Researcher: The target is a DUF4259 domain-containing protein from Corynebacterium.

Target sequence: MSAWDEEIFSVEANVDFLDELDSLEEDEVEQAVIDAALLTANQNPASVSEDELLNGRAAATIVAIWAGAPFSAGEVADTYPFIRNRPATVSDEAVEAATAVLEGVGEDEAGASLDQFLEALA

Starting minibinder: PSEAAILEAIRRRPPGRRSMLDRLLLFLDEQEARAAAGEPLPPSVERMLEQADARVAMYRRFAPKRDARERRRRRRR

Modeller: All structures and outcomes here are computed predictions, and none is an experimental measurement.

Researcher: The first round changes the binder's arginine 23 to tyrosine, serine 44 to asparagine and arginine 47 to asparagine. On the target, Arg23 binds Glu52 and Asn55, Ser44 hydrogen-bonds to Asn42, and Arg47 pairs with Glu93. What happens?

Modeller: The variant ranks lower, so the starting design remains the template. Tyr23 hydrogen-bonds to target Ser49, but neither replacement for arginine keeps its salt bridge, which may matter on this acidic surface.

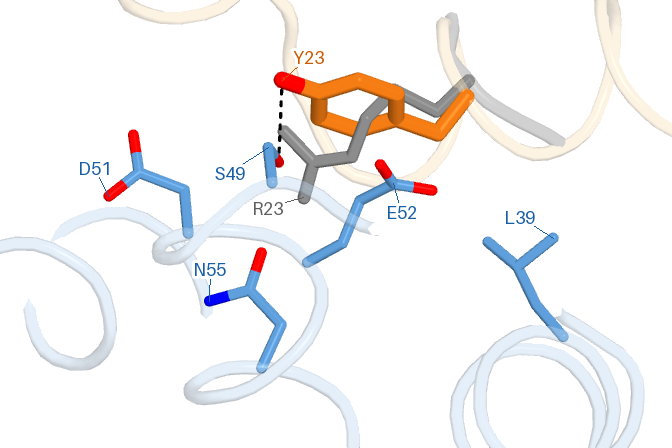
Arginine 23 to tyrosine near target Ser49, Glu52 and Asn55, with the old side chain gray, the new one orange and target residues blue. Each close-up shows one of several predicted models, with close polar atoms joined by dashes; the text follows the consensus of the predictions, so the two can differ.

Researcher: What about methionine 48 to valine, arginine 61 to tyrosine and phenylalanine 62 to threonine? They contact the target's Leu38, Glu28, and Glu20 and Leu24, respectively.

Modeller: That ranks far worse. Val48 only grazes target Leu38, Tyr61 cannot form the salt bridge, and Thr62 loses target Glu20. Valine may be too short, though no substitution is tested alone.

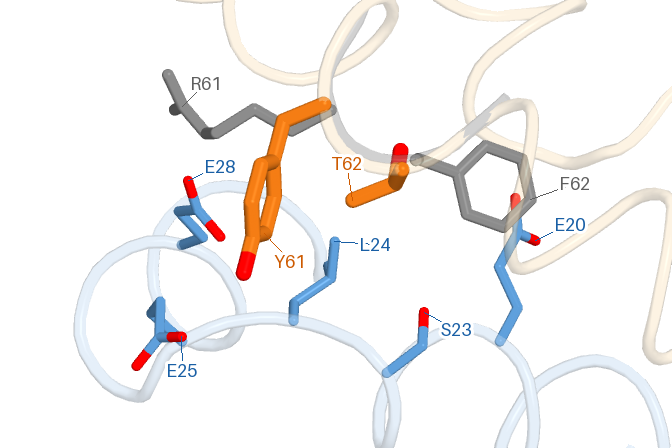
Phenylalanine 62 to threonine and arginine 61 to tyrosine, near target Glu20, Leu24 and Glu28.

Researcher: Next come arginine 61 to lysine, lysine 65 to glutamate and arginine 69 to lysine. Arg61 pairs with target Glu28, Lys65 hydrogen-bonds to target Ser23's backbone, and Arg69 brushes that serine.

Modeller: It ranks below the template. Lys61 hardly reaches target Glu28, and the other two make no lasting contact. The acidic target may repel the added glutamate.

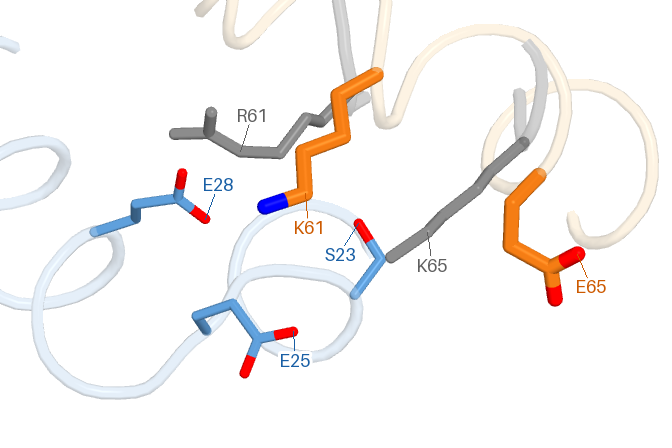
Arginine 61 to lysine and lysine 65 to glutamate, near target Ser23, Glu25 and Glu28.

Researcher: And leucine 24 to tryptophan, phenylalanine 27 to leucine and arginine 61 to lysine? On the target, these positions meet Asp35, Leu39 and Gln43, and Glu28, respectively.

Modeller: The design ranks much lower. Trp24 hydrogen-bonds to target Asp35, but the binder repositions and loses hydrogen bonds to target Glu20. Tryptophan may be too bulky here.

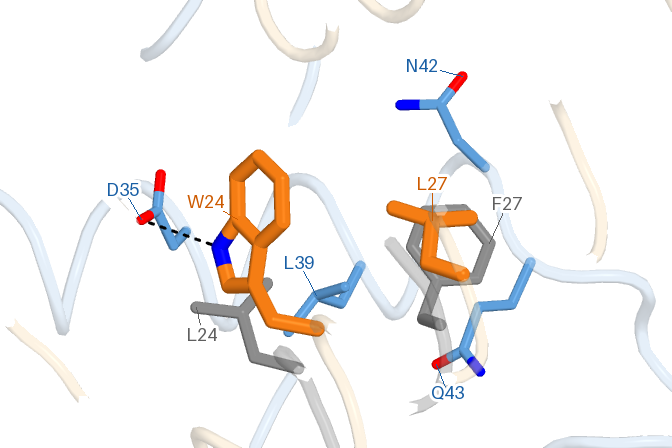
Phenylalanine 27 to leucine and leucine 24 to tryptophan, near target Asp35, Leu39 and Gln43.

Researcher: Consider methionine 20 to phenylalanine, phenylalanine 27 to tryptophan and serine 44 to alanine. Met20 rests against target Phe17, Ala32 and Ala36, Phe27 against target Leu39 and Gln43, and Ser44 bonds to target Asn42.

Modeller: This ranks higher and becomes the template. Phe20 spans target Phe17, Asp35, Ala36 and Leu39, Trp27 adds target Asn42, and Ala44 lies against target Glu93. The larger side chains probably cover the hydrophobic patch better, though the credit is shared.

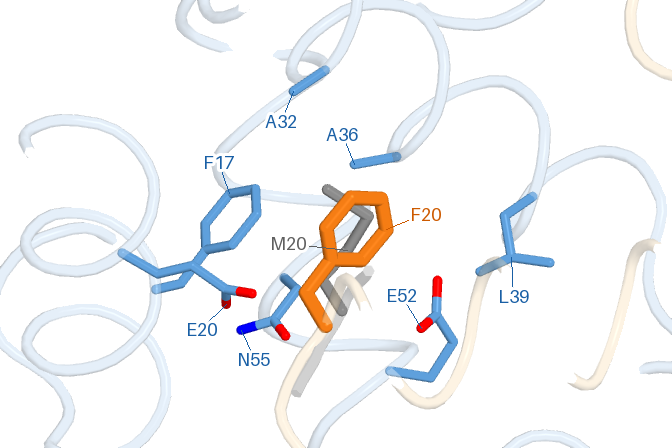
Methionine 20 to phenylalanine, near target Phe17, Ala32, Ala36 and Leu39.

Researcher: Now phenylalanine 20 to tryptophan, arginine 47 to lysine and lysine 65 to leucine? Phe20 occupies that patch, Arg47 pairs with target Glu93, and Lys65 now just skims target Ser23.

Modeller: It ranks far lower. Lys47 keeps the salt bridge and Leu65 still skims the serine, while Trp20 moves off target Leu39 toward Ala32. The double ring may fit poorly.

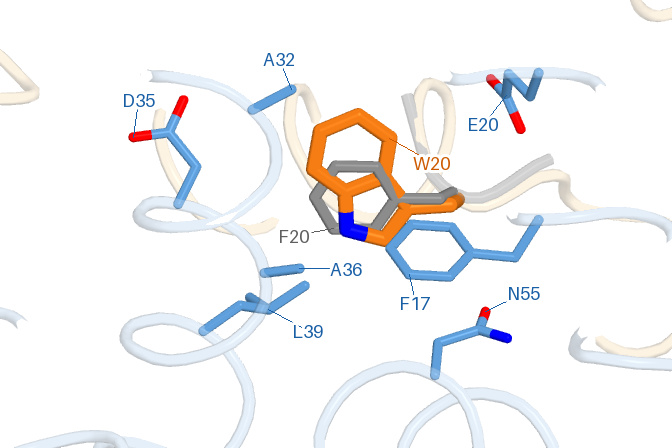
Phenylalanine 20 to tryptophan, near target Phe17, Ala32, Ala36 and Leu39.

Researcher: How about phenylalanine 20 to tyrosine, tryptophan 27 to phenylalanine and alanine 44 to serine? Their target partners include Phe17, Asn42 and Glu93, respectively.

Modeller: The result ranks much worse. Tyr20 hydrogen-bonds to the backbone of target Ala32 and Ala36, Phe27 loses target Asn42, and Ser44 bonds to it again. Burying a hydroxyl may be costly, but the two reversions could also contribute.

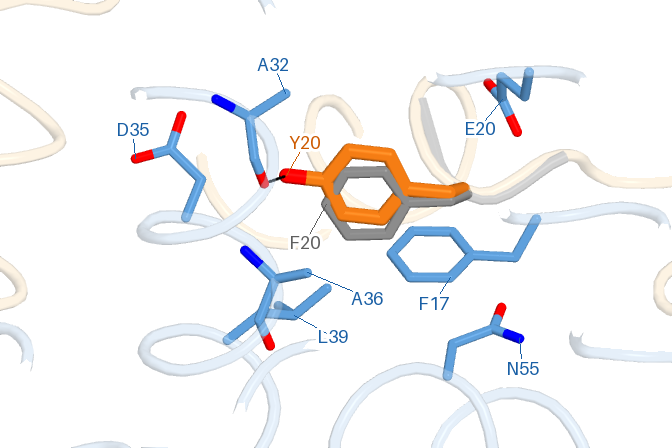
Phenylalanine 20 to tyrosine, near target Phe17, Ala32 and Ala36.

Researcher: Take arginine 23 to methionine, arginine 61 to asparagine and phenylalanine 62 to tyrosine. The arginines pair with target Glu52 and Glu28, and Phe62 covers target Glu20 and Leu24.

Modeller: It ranks about level, and the template stays. Met23 lies along target Asp51 and Glu52, Asn61 disengages, and Tyr62 keeps the ring's contacts. Both salt bridges disappear, suggesting that neither is essential.

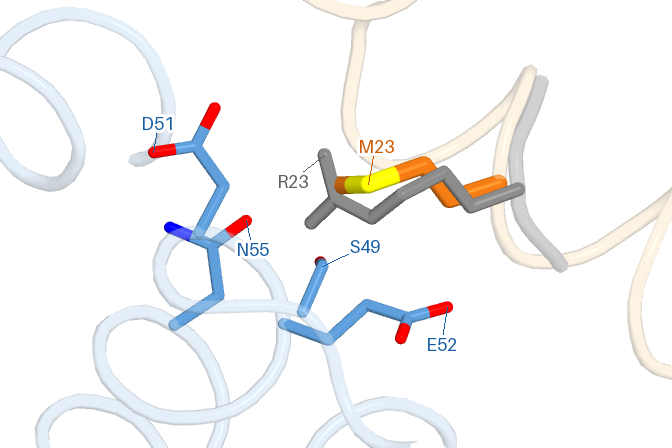
Arginine 23 to methionine, near target Asp51, Glu52 and Asn55.

Researcher: What of serine 19 to threonine, alanine 52 to isoleucine and methionine 58 to arginine? Ser19 hydrogen-bonds to target Glu20, Ala52 has no regular partner, and Met58 touches target Leu24 and Glu28.

Modeller: The variant ranks better, and all three carry forward. Thr19 keeps the hydrogen bond, and Ile52 stays off the interface. Arg58 retains methionine's contacts, adds target Ala32 and pairs with target Asp35, so its length and charge plausibly help.

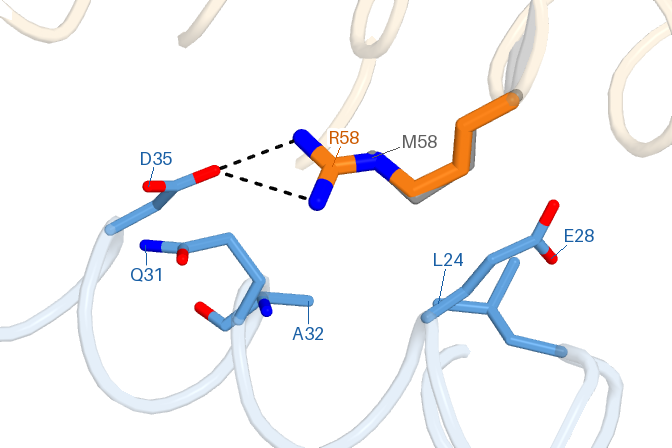
Methionine 58 to arginine, near target Leu24, Glu28, Ala32 and Asp35.

Researcher: Then leucine 21 to asparagine, arginine 23 to phenylalanine and proline 42 to valine? Leu21 meets target Glu20 and Leu24, Arg23 binds target Glu52 and Asn55, and Pro42, in a loop, grazes target Asn42.

Modeller: That ranks far below the template. The binder has no reliably predicted placement, so contacts cannot explain the result.

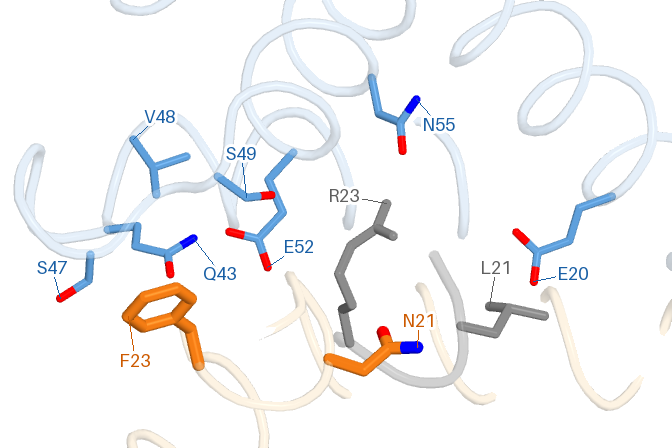
Leucine 21 to asparagine and arginine 23 to phenylalanine, overlaid on the template's pose near target Glu20, Glu52 and Asn55.

Researcher: Another round has arginine 23 to leucine, leucine 24 to phenylalanine and proline 42 to glutamate. On the target, Arg23 binds Glu52 and Asn55, Leu24 touches Asp35 and Leu39, and Pro42 brushes Asn42.

Modeller: It ranks much lower. Leu23 makes no polar bonds, Phe24 loses target Leu39, and Glu42 remains peripheral. A ring at 24 may fit badly, and the added negative charge may hurt.

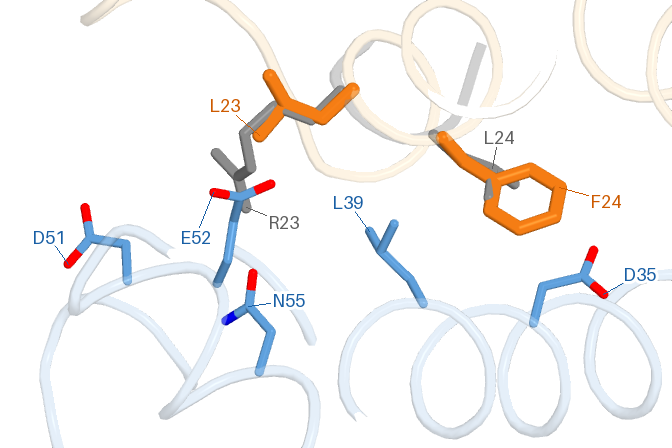
Arginine 23 to leucine and leucine 24 to phenylalanine, near target Asp35, Leu39 and Glu52.

Researcher: And glutamate 3 to arginine, glutamine 51 to glycine and phenylalanine 62 to alanine? Only Phe62 consistently touches the target, at Glu20 and Leu24.

Modeller: This ranks higher, giving a new template. Arg3 and Gly51 stay clear of the target, and Ala62 only skims its Leu24. Binder Lys65 and Arg69 gain contacts with target Ser23 and Asp19. Removing the ring may let that helix settle closer, or the extra positive charge may help.

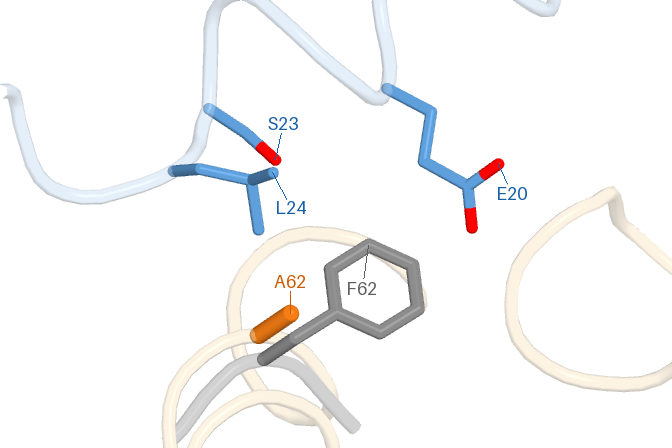
Phenylalanine 62 to alanine, near target Glu20, Ser23 and Leu24.

Researcher: What about valine 45 to phenylalanine, methionine 48 to isoleucine and alanine 62 to leucine? Val45 touches target Asn42, Met48 target Asp35 and Leu38, and Ala62 grazes target Leu24.

Modeller: The design ranks far worse. Phe45 loses its partner, Ile48 loses target Asp35, and Leu62 adds little. Compact valine and flexible methionine seem better suited to this target helix.

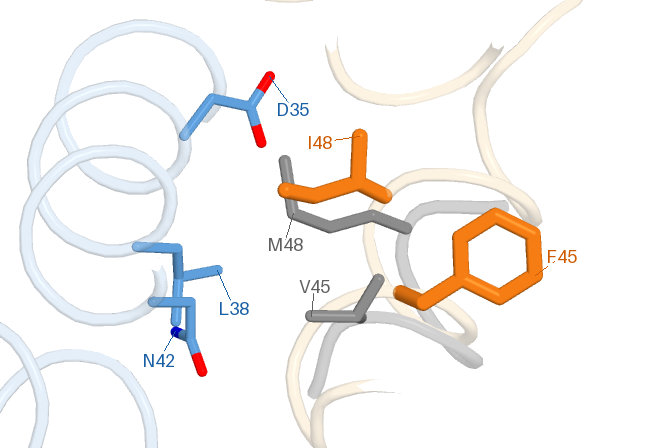
Methionine 48 to isoleucine and valine 45 to phenylalanine, near target Asp35, Leu38 and Asn42.

Researcher: Suppose phenylalanine 20 to tyrosine, leucine 24 to isoleucine and arginine 61 to tyrosine. The first two share target Asp35 and Leu39, and Arg61 pairs with target Glu28.

Modeller: It ranks far lower. The binder sits differently, with Tyr20 hydrogen-bonding to target Thr40, Ile24 adding target Ala36 and Tyr61 disengaged. Binder Thr19 and Leu21 lose their hydrogen bonds to target Glu20, perhaps because the hydroxyl redirects ring 20.

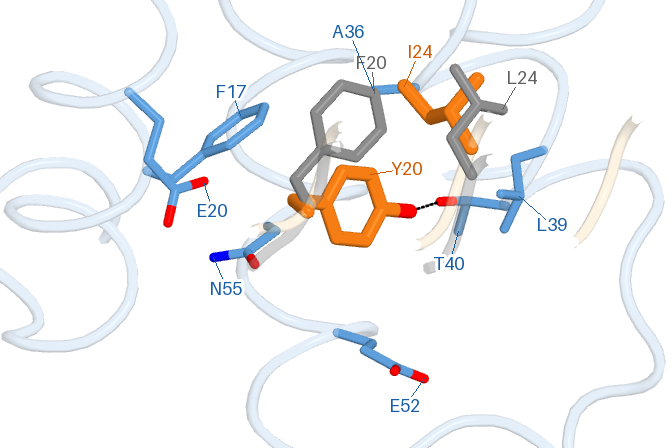
Phenylalanine 20 to tyrosine and leucine 24 to isoleucine, near target Phe17, Leu39 and Thr40.

Researcher: Next, valine 45 to tyrosine, arginine 47 to tyrosine and arginine 69 to tyrosine? On the target, Val45 touches Asn42, Arg47 pairs with Glu93, and Arg69 meets Asp19, Glu20 and Ser23.

Modeller: That ranks much worse. Tyr45 finds no stable partner, Tyr47 trades the salt bridge for packing, and Tyr69 bonds to target Asp16's backbone. These gains probably cannot offset the lost positive charge and fit at 45.

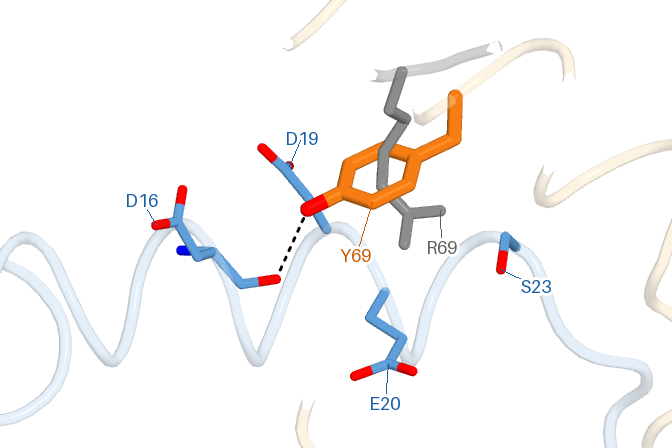
Arginine 69 to tyrosine, near target Asp16, Asp19, Glu20 and Ser23.

Researcher: How do phenylalanine 20 to tyrosine, leucine 21 to phenylalanine and arginine 58 to methionine fare? Phe20 fills the hydrophobic patch, Leu21 meets target Glu20, and Arg58 pairs with target Asp35.

Modeller: Together they rank far below the template. Phe21 adds target Leu24, but Tyr20 and Met58 both lose target Asp35. Tyr20 bonds to target Ala36's backbone, and the buried hydroxyl and missing salt bridge are both suspects.

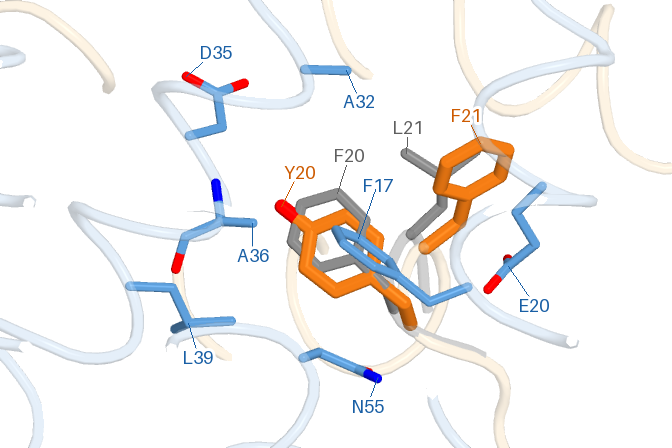
Phenylalanine 20 to tyrosine and leucine 21 to phenylalanine, near target Phe17, Glu20 and Ala36.

Researcher: And phenylalanine 20 to isoleucine, arginine 23 to lysine and methionine 48 to tyrosine? Phe20 and Met48 both touch target Asp35, while Arg23 binds target Glu52 and Asn55.

Modeller: The variant ranks much lower. Ile20 and Tyr48 lose target Asp35, and Lys23 touches target Glu52 without a salt bridge. Looser central packing is a plausible cause.

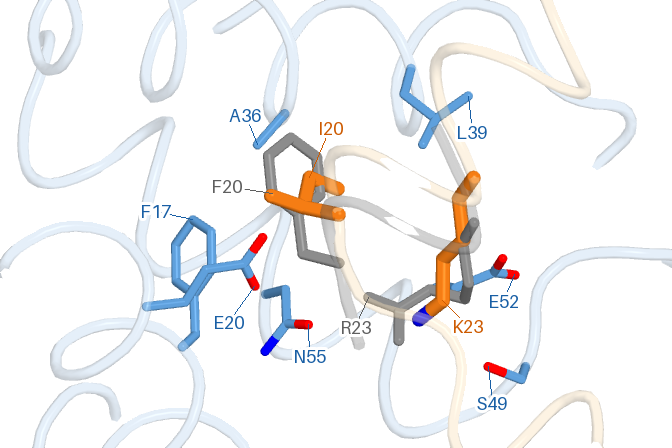
Phenylalanine 20 to isoleucine and arginine 23 to lysine, near target Phe17, Leu39 and Glu52.

Researcher: What about phenylalanine 20 to leucine, arginine 47 to glycine and alanine 62 to methionine? Phe20 reaches from target Phe17 to Leu39, Arg47 pairs with target Glu93, and Ala62 skims target Leu24.

Modeller: It ranks far worse. Met62 rests on target Leu24, but Leu20 loses target Asp35 and Leu39, and Gly47 contacts nothing consistently. Leucine may underfill the patch, and glycine may weaken the binder's helix.

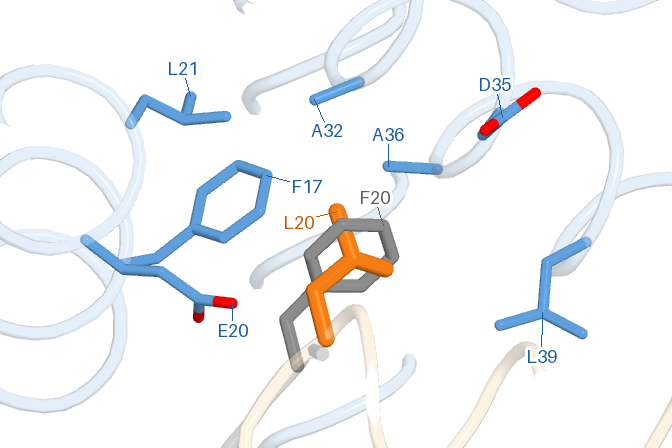
Phenylalanine 20 to leucine, near target Phe17, Ala32, Asp35 and Leu39.

Researcher: Which design is best overall?

Modeller: The template from round twelve, which also carries the substitutions from rounds five and nine. It ranks far higher than the start, with a confidently predicted interface.

Final sequence: PSRAAILEAIRRRPPGRRTFLDRLLLWLDEQEARAAAGEPLPPAVERMLEGIDARVARYRRAAPKRDARERRRRRRR

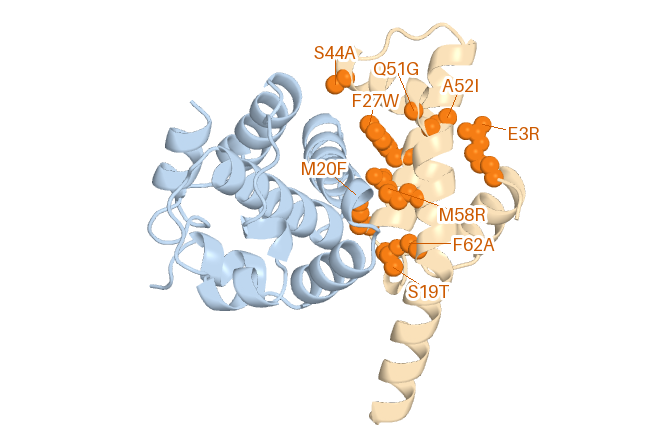
The final complex, with the target pale blue, the binder pale orange and side chains that differ from the start as orange spheres.

Researcher: So what does this target want from a binder?

Modeller: The predictions favor a hydrophobic center surrounded by positive charge, though substitutions always came in groups, so individual roles are inferred. Binder Phe20 covers target Phe17, Ala36 and Leu39, supported by binder Leu24 and Trp27. Binder Val45 and Met48 fit against target Asn42 and Leu38, while binder Thr19 and the backbone at 20 and 21 hold target Glu20.

Around that center, the predictions favor long basic side chains: binder Arg55 and Arg58 for target Asp35, Arg47 for target Glu93, and Lys65, Arg69 and Arg73 along the target's Asp16 to Glu25 stretch. The binder's salt bridges from 23 and 61 look more negotiable, and alanine suffices at 44 and 62.

They disfavor replacing binder Phe20 with tyrosine, tryptophan, leucine or isoleucine, putting rings at 24 or 45, swapping Met48 for branched or aromatic side chains, and adding acidic residues near this already acidic surface.